The target is a histidine kinase from Halobacteriales.

Target sequence: MSGDEAADATDELARLRATSDWLERALAASDTYAWNWDLETDTVERHPSFEELFGLDAEELEPLFENFFDRVRPEDREAVEAAFEAAAEEGSTYEVQYAIRTGDGSWGWLDGRGEVVTDEDGEPTRVLGTTRRIPGPENA

Starting antibody Fv, numbered sequentially along each chain: VH: EVQLQQSGPELVKPGASVKISCKASGYRVSNFNINWMKQSPEKSLEWIGEINFGKGKTTDNQKFKAKATLTVDKSSSTAYMQLKSLTSEDSAVYYCARGYLVYWGQGTSVTVSS VL: DIVLTQSPASLAVSLGQRATISCRASESLSDDDDDKLQWYQQKPGQPPKVLIYAAKLLESGVPARFSGSGSGTDFSLNIHPVEEDDIAMYFCQQRVGKPFTFGGGTKLEIK

The predicted pose of the binder on its target:
């Protein structure tokens, strides 16, 4: 790699890192994390850390949904699962509000929103979205 | 609706193998593990292991590692458990269940007799 | 392996009275202030049905006469008032460590 190409790559990387940093800080300021669900690999990338918002170890959420659903309020599980299934299978907009039990045993109320990304054949390939901590229904 | 449909009863001889199926429907199978349980005639329950549909990763109870092999076929949404070298002690009802164990299959009775 | 010891093995209770089933763990079931203990009901010829998760929380559709209590290593399932439909086997199960393990079961009968 030439010196000009190395310097250009270094500048681009620094710019990307700075942009990522302020985006994560802006999300955190709103009690929000962004997520990217790759439907082909069934992996989820989250920013900022899910643990910071909910007091949970990331490993407690493996496999992707099993330990997550264990913490979802039972009354909400069907709606949350249906929202994920509709997004993944039908390409429907992901939109659901629910309660999750946090690391201290209390309920945290969440608003999940996502858009489906499709390939050229119209098949869902990923879901991109946010989950924001909200006041509970009685407090809103 | 989430459903786990297991294969039918098996009557087998000692030393044989059996392969029990668990067909999942009503949900995206790759998001959840399938767990397998043994219930002996005395009604005790034992966890055999789990398998992730999406990645095929297993976690086995060491007690059953030589006895049971867990596999999945993602294209048919079916999990399998093969039991080998059967003895009368393997006579039991076997269950599959999804991840947090709210959704259970109906059970598969295995009877080992000479 | 985490050993779960249920008591009693068998329990006969009059209709309308309280049934109490104990589950004791050989080590703490607490993980991040969450007690990973579940209670199941199993009727003859049926798979187990979850009643209680996280030691104390009712699963959807389970009547409020079922309740769970305890933490750490000592847990209880209470049924009050006992109804005829409650004749079943009851199991505790831990999900804090693998292998997941079950209690030996408690048979509830109406006297």
């Amino acid at each position: 790699m030439s010196g000009d190409e190395a310097a250009d790559a270094t500048d681009e990387l620094a710019r990307l890192r700075a942009t990522s940093d302020w985006l994560e800080r802006a999300l955190a300021a709103s009690d929000t994390y962004a997520w990217n669900w790759d439907l082909e690999t069934d992996t989820v990338e989250r920013h900022p850390s899910f643990e910071e918002l909910f007091g949970l170890d990331a490993e407690e959420l493996e496999p992707l949904f099993e330990n997550f659903f264990d913490r979802v309020r039972p009354e909400d599980r069907e709606a949350v699962e249906a929202a994920f299934e509709a997004a993944a299978e039908e390409g429907s907009t992901y939109e659901v509000q629910y309660a999750i039990r946090t690391g201290d045993g209390s309920w945290g109320w969440l608003d999940g929103r996502g858009e489906v990304v499709t390939d050229e054949d119209g098949e869902p390939t990923r879901v991109l979205g946010t989950t924001r901590r909200i006041p509970g229904p009685e407090n809103a | 609706e989430v459903q786990l449909q297991q294969s039918g009863p098996e009557l087998v001889k000692p030393g044989a193998s059996v392969k029990i199926s668990c067909k999942a429907s009503g949900y995206r199978v790759s998001n959840f593990n399938i767990n397998w349980m043994k219930q002996s005639p005395e009604k005790s329950l034992e966890w055999i292991g789990e398998i992730n549909f999406g990645k095929g990763k297993t976690t086995d109870n060491q007690k059953f590692k030589a006895k049971a092999t867990l596999t999945v076929d993602k294209s048919s949404s079916t999990a399998y458990m093969q039991l080998k070298s059967l003895t009368s002690e393997d006579s039991a009802v076997y269950y599959c269940a999804r991840g947090y164990l709210v959704y259970w299959g109906q059970g598969t009775s295995v009877t080992v007799s000479s | 392996d985490i050993v779960l010891t249920q008591s009693p093995a068998s329990l006969a209770v009059s209709l309308g009275q309280r049934a109490t089933i104990s589950c004791r763990a050989s080590e703490s079931l607490s993980d991040d202030d969450d007690d990973k203990l579940q209670w199941y009901q199993q009727k003859p010829g049926q798979p187990p049905k979850v009643l209680i998760y996280a030691a104390k929380l009712l699963e959807s559709g389970v009547p409020a006469r079922f309740s769970g209590s305890g933490s750490g290593t000592d847990f209880s399932l209470n049924i009050h008032p006992v109804e005829e439909d409650d004749i079943a086997m009851y199991f505790c199960q831990q999900r804090v460590g693998k292998p997941f393990t079950f209690g030996g079961g408690t048979k509830l009968e109406i006297k």

All structures and binding effects here are computed estimates that await experimental confirmation.

The first step is L:p.Asp33Tyr + L:p.Arg95His (H: and L: mark the antibody's heavy and light chains; unprefixed residues are the target's). L:Asp33 in CDR-L1 grazes Gly103 and Asp104, while L:Arg95 in CDR-L3 forms a salt bridge with Asp70. The variant is likely a far poorer binder than the starting design, which remains the incumbent. No reliable pose emerges. Histidine, shorter and mostly neutral, may fail to sustain the bridge.

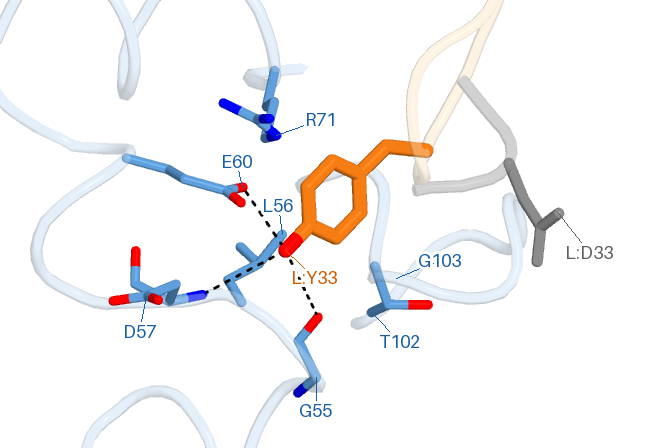
L:p.Asp33Tyr near Arg71 and Gly103, with the old side chain gray, the new one orange and target residues blue. In every panel, a dashed line is a polar contact in that particular model; a bond that most other predictions lack is treated as absent in the text.

Next comes H:p.Arg28Trp + L:p.Arg95Asn. H:Arg28 in CDR-H1 lies against Trp37 and Ala88, hydrogen-bonds to the Leu39 backbone and pairs with Asp42 and Glu89. Versus the incumbent, this is probably a much weaker binder. Its placement is uncertain. Both steps remove L:Arg95, suggesting that its charge matters, although neither isolates it.

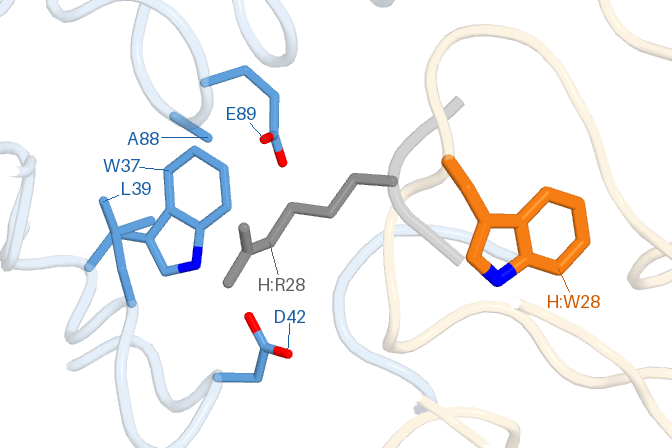
H:p.Arg28Trp laid onto the earlier pose, near Trp37, Asp42 and Glu89.

L:p.Asp32Val + L:p.Asp34Ser removes acids from CDR-L1. L:Asp32 sits near the like-charged Glu60; L:Asp34 lies near Asp70 but bridges to Arg71 and Arg101. Affinity will probably decrease. The model finds no dependable pose; perhaps the bridges are surrendered without compensating contact.

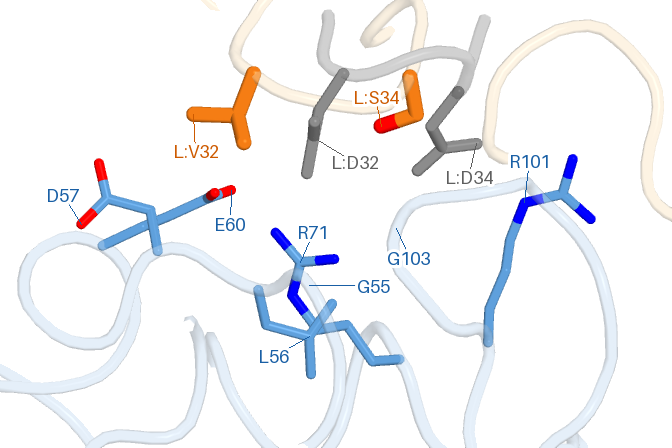
L:p.Asp32Val + L:p.Asp34Ser near Glu60, Arg71 and Arg101.

In H:p.Phe32His + H:p.Arg98Tyr, the CDR-H1 phenylalanine rests against Phe65, Glu66, Phe69 and Glu81, and the CDR-H3 arginine pairs with Glu81. The variant is predicted to bind far more loosely. Its position is unresolved. A more polar ring and a lost charge could each be responsible.

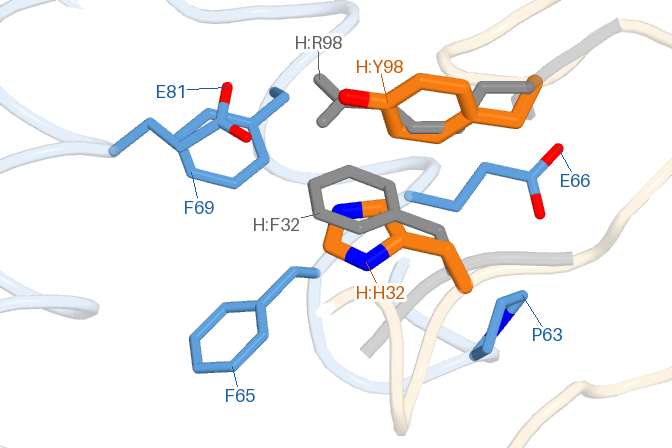
H:p.Phe32His + H:p.Arg98Tyr laid onto the earlier pose, near Phe65, Phe69 and Glu81.

The next step is H:p.Tyr100Gln + L:p.Asp33Gly + L:p.Leu57Phe. H:Tyr100 in CDR-H3 brushes Glu66 and Asp70, L:Asp33 is marginal, and L:Leu57 in CDR-L2 leans on Arg101. Predicted affinity improves, and this becomes the incumbent. H:Gln100 hydrogen-bonds to Asp70 and the Phe69 backbone, L:Phe57 reaches Trp107 as well as Arg101, and the L:Asp32 backbone bonds to Arg71. Added contacts and a more flexible CDR-L1 may share the credit.

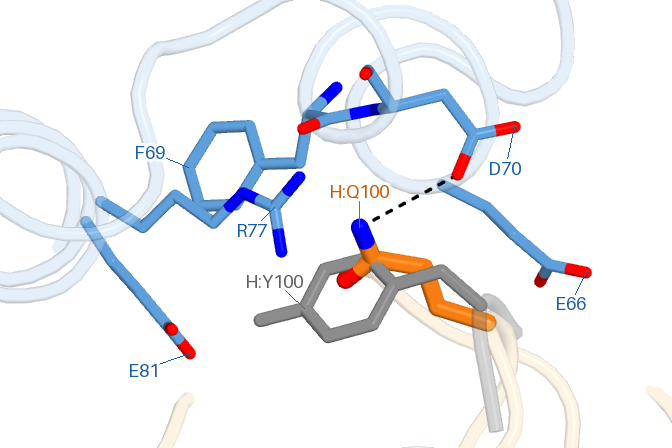
H:p.Tyr100Gln beside Glu66, Phe69 and Asp70.

H:p.Phe32Ile + H:p.Glu50Arg + L:p.Ala54Asp alters the ring beside Phe65 and Phe69, a CDR-H2 acid near Glu66, and a CDR-L2 alanine skimming Arg101. The result is likely a far poorer binder than the incumbent, with no trustworthy pose. Both new charges look complementary, so losing the aromatic ring is a plausible cause.

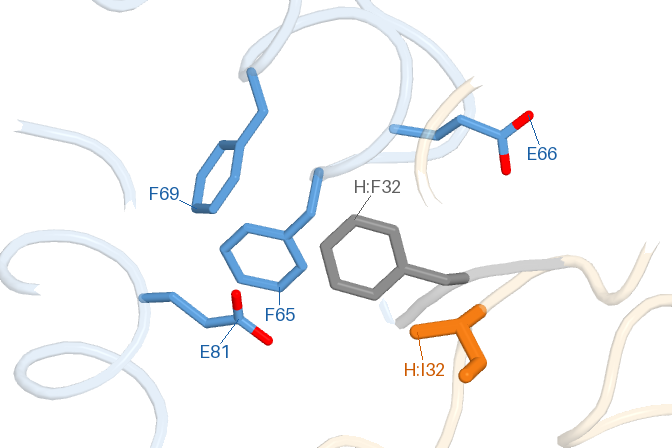
H:p.Phe32Ile laid onto the earlier pose, near Phe65, Phe69 and Glu81.

In H:p.Tyr27Ala + L:p.Tyr53Phe, the CDR-H1 tyrosine only grazes Glu81 and Glu85, and the light-chain framework tyrosine rests on Pro74. This is probably a much weaker binder, and it cannot be placed reliably. Such modest contacts do not explain the loss.

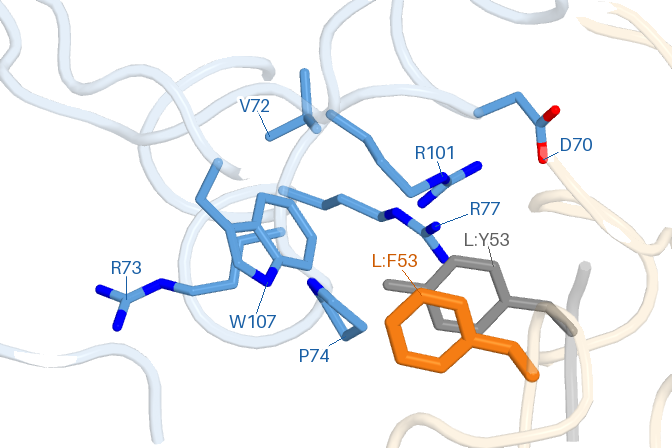
L:p.Tyr53Phe near Asp70, Pro74 and Arg77.

H:p.Asn31Ala + H:p.Lys55Ala + H:p.Gln100Tyr + L:p.Phe57Glu follows. H:Asn31 touches Phe65, H:Lys55 brushes Thr41, H:Gln100 bonds to Phe69 and Asp70, and L:Phe57 meets Arg101 and Trp107. Affinity will probably stay put, so the incumbent stands. H:Ala31 keeps Phe65, H:Ala55 makes no lasting contact, and L:Glu57 keeps only Arg101. H:Tyr100 lies against Phe69 and Asp70 and hydrogen-bonds to Arg77, possibly offsetting the losses.

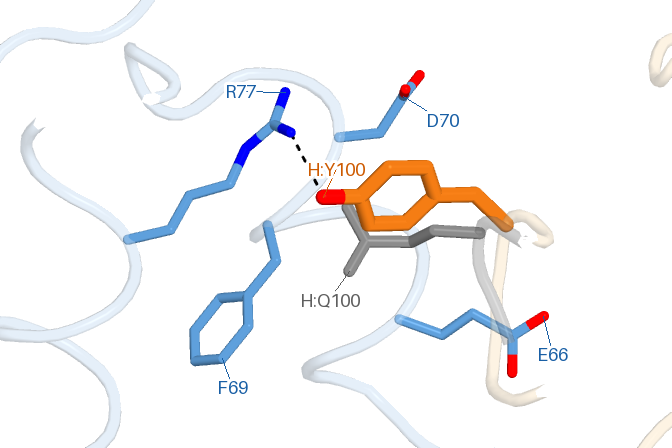
H:p.Gln100Tyr beside Phe69, Asp70 and Arg77.

L:p.Asp31Arg + L:p.Gly33Asp reverses a charge near Glu60 and restores the acid where glycine skims Arg71 and Gly103. The variant is expected to bind more loosely. L:Arg31 does pair with Glu60, but L:Asp33 lies by Asp104, and H:Gln100 loses its bond to the Phe69 backbone. The new bridge apparently cannot repay those costs.

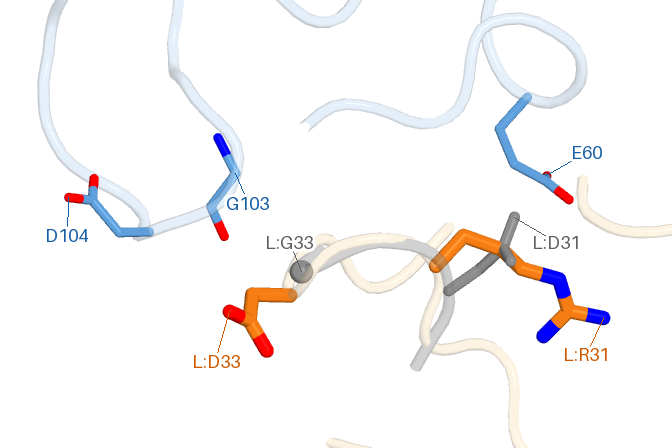
L:p.Asp31Arg + L:p.Gly33Asp near Glu60, Gly103 and Asp104.

Next is H:p.Asn31Gly + H:p.Asn33Tyr + L:p.Tyr53Trp + L:p.Ser60Trp. H:Asn31 touches Phe65, the H:Asn33 backbone bonds to Glu66, and both light-chain residues contact Pro74. Predicted affinity is severely compromised, and the pose is indeterminate. The tryptophans may crowd the surface around Pro74.

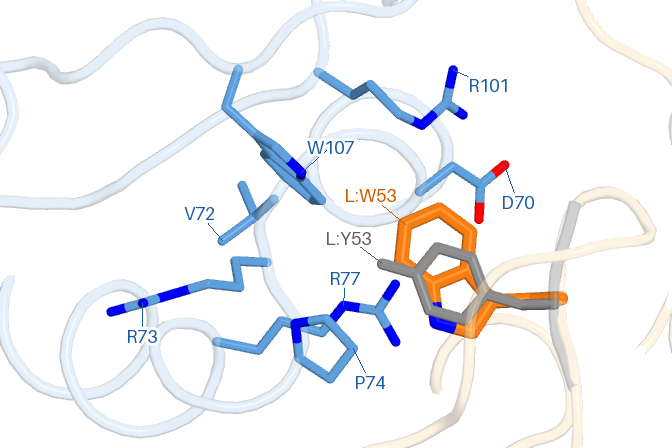
L:p.Tyr53Trp laid onto the earlier pose, near Pro74 and Arg77.

L:p.Gly33Tyr + L:p.Asp34Tyr replaces the glycine near Gly103 and the acid bridging Arg71 and Arg101. This is likely a far poorer binder, again without a credible pose. Adjacent rings may be too bulky here; L:Tyr33 also featured in the first step's predicted loss.

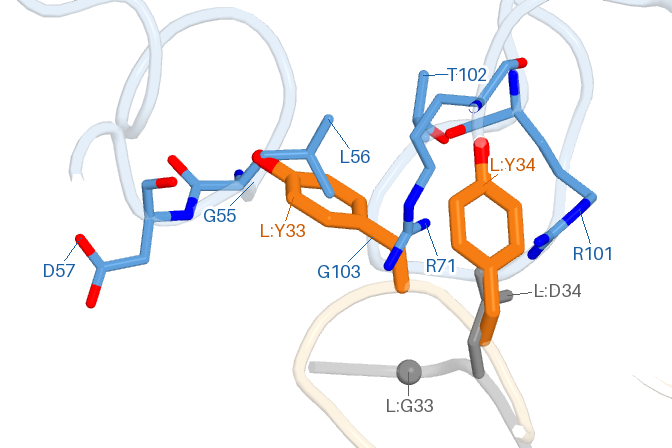
L:p.Gly33Tyr + L:p.Asp34Tyr laid onto the earlier pose, near Arg71, Arg101 and Gly103.

H:p.Phe32Leu + L:p.Tyr53Trp + L:p.Ser60Ala revisits the ring against Phe65 and Phe69 and the residues on Pro74. Versus the incumbent, it is probably a much weaker binder. No pose is secure. Leucine may lack the flat face this site needs, though L:Trp53 is equally suspect.

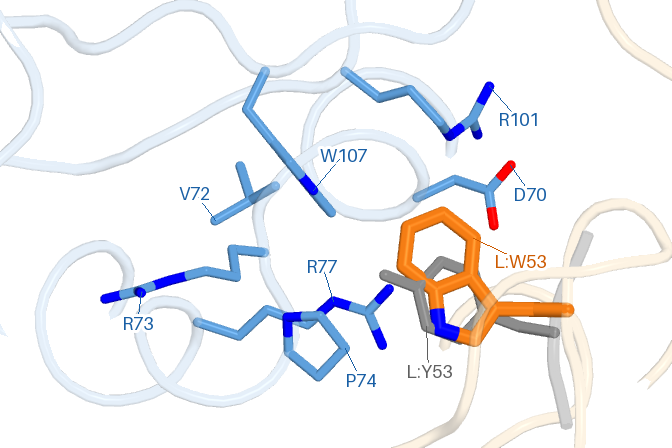
L:p.Tyr53Trp near Pro74, Arg77 and Trp107.

The next step is H:p.Arg28Thr + H:p.Gly99Gln + L:p.Asp32Lys + L:p.Asp34Leu. H:Arg28 bridges to Asp42 and Glu89, and H:Gly99 brushes Glu66. L:Asp32 contacts Leu56, Asp57 and Arg71, while L:Asp34 pairs with Arg71 and Arg101. Affinity will probably increase, making this the incumbent. The pose shifts: H:Thr28 has no lasting contact, H:Gln99 meets Arg77, and H:Ser30 and H:Asn31 bond to Glu85. L:Lys32 lies along Glu60 and bonds to the Glu59 and Glu62 backbones, and L:Leu34 rests on Asp70 and Arg71. Lysine plausibly suits this acidic stretch, and the surrendered salt bridges prove dispensable in this combination.

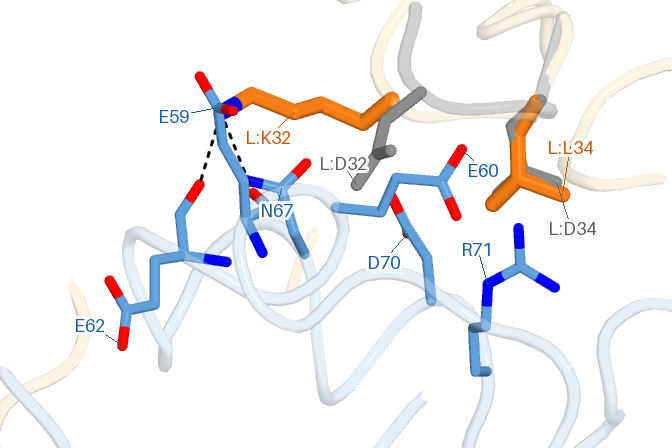
L:p.Asp32Lys + L:p.Asp34Leu near Glu60, Asp70 and Arg71, with the old binder laid onto the new pose.

H:p.Phe32Leu + H:p.Arg98Phe + L:p.Lys36Arg + L:p.Phe57Gln changes, respectively, the packing against Phe65 and Phe69, the Glu81 salt bridge, a hydrogen bond to Asn67 and a contact with Arg101. The variant is predicted to bind far more loosely and has no settled pose. Removing H:Phe32 and H:Arg98, which both meet Glu81, may again undermine that site.

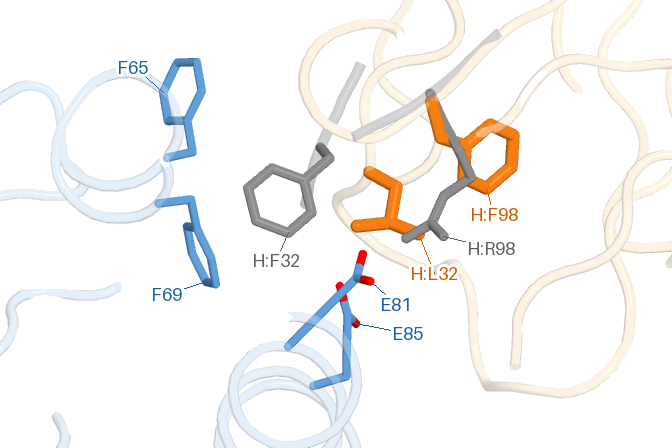
H:p.Phe32Leu + H:p.Arg98Phe laid onto the earlier pose, near Phe65, Phe69 and Glu81.

In H:p.Asn31Phe + L:p.Lys56Asp, the asparagine bonds to Glu85 through its backbone, and the CDR-L2 lysine has no persistent partner. Predicted affinity improves, giving a new incumbent. The pose moves again. H:Phe31 nestles among Trp37, Leu39, Phe84, Ala88 and Val127, while L:Asp56 forms a salt bridge with Arg101. Hydrophobic burial and charge pairing may both contribute.

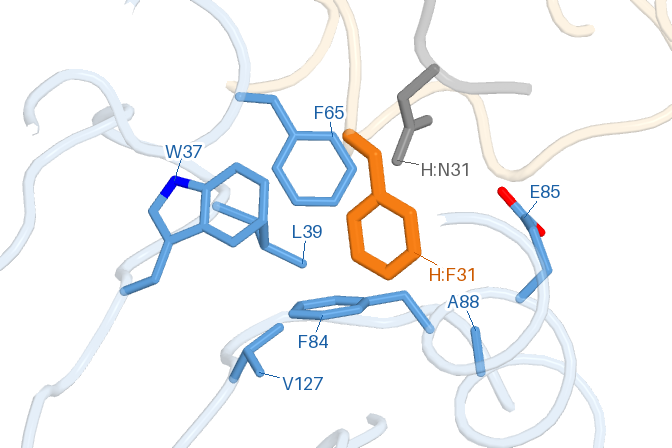
H:p.Asn31Phe among Trp37, Leu39, Phe84, Ala88 and Val127.

H:p.Ile34Met + H:p.Lys55Ser replaces a CDR-H1 residue without regular target contact and a CDR-H2 lysine that lies against Glu40, bonding backbone to backbone. The variant is likely a better binder and becomes the incumbent. H:Met34 stays off the target, H:Ser55 meets Thr41, and H:Lys57 and H:Gln99 gain hydrogen bonds to the Thr41 and Leu64 backbones. The loops may seat better, but the contacts give no clear cause.

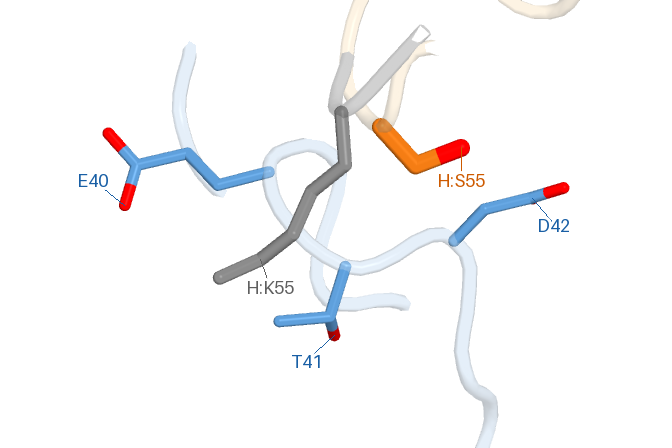
H:p.Lys55Ser beside Glu40, Thr41 and Asp42.

This incumbent is the best design overall, with a confidently modelled interface and far better predicted binding than the start: VH: EVQLQQSGPELVKPGASVKISCKASGYTVSFFNMNWMKQSPEKSLEWIGEINFGSGKTTDNQKFKAKATLTVDKSSSTAYMQLKSLTSEDSAVYYCARQQLVYWGQGTSVTVSS VL: DIVLTQSPASLAVSLGQRATISCRASESLSDKGLDKLQWYQQKPGQPPKVLIYAADFLESGVPARFSGSGSGTDFSLNIHPVEEDDIAMYFCQQRVGKPFTFGGGTKLEIK

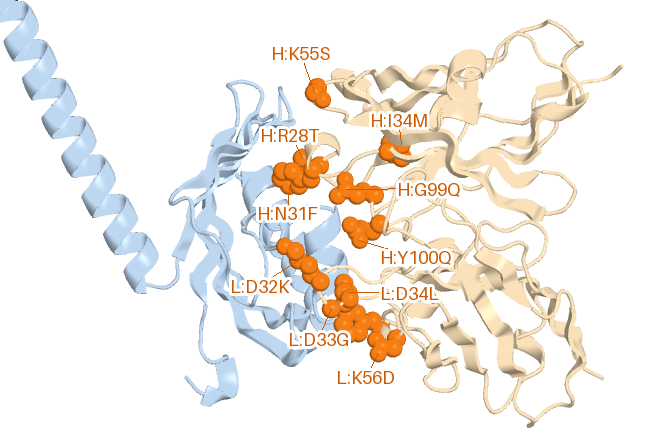
The final complex, with the target pale blue, the binder pale orange and side chains that differ from the start as orange spheres.

The predictions favor aromatic side chains at the target's hydrophobic sites: H:Phe31 among Trp37, Leu39 and Phe84, H:Phe32 against Leu64 and Phe69, and L:Tyr53 on Pro74. L:Phe57 beside Arg101 and Trp107 appears more negotiable. Around these, they favor matched charges: H:Arg98 with Glu81, L:Arg95 with Asp70, L:Lys32 with Asp57 and Glu60, L:Lys98 with Glu66, L:Asp56 with Arg101, and L:Glu59 with Arg77. The retained design also has glutamines at H:99 and H:100 bonding to the target backbone, a small polar residue at H:55, glycine at L:33 and leucine at L:34.

They argue against replacing H:Phe32, H:Arg98, L:Tyr53 or L:Arg95, and against tyrosine at L:33. Every variant that does so loses heavily in predicted binding, although always alongside other replacements. Salt bridges alone are an unreliable guide, since one step adds a bridge and falls back, while another gives up several and advances.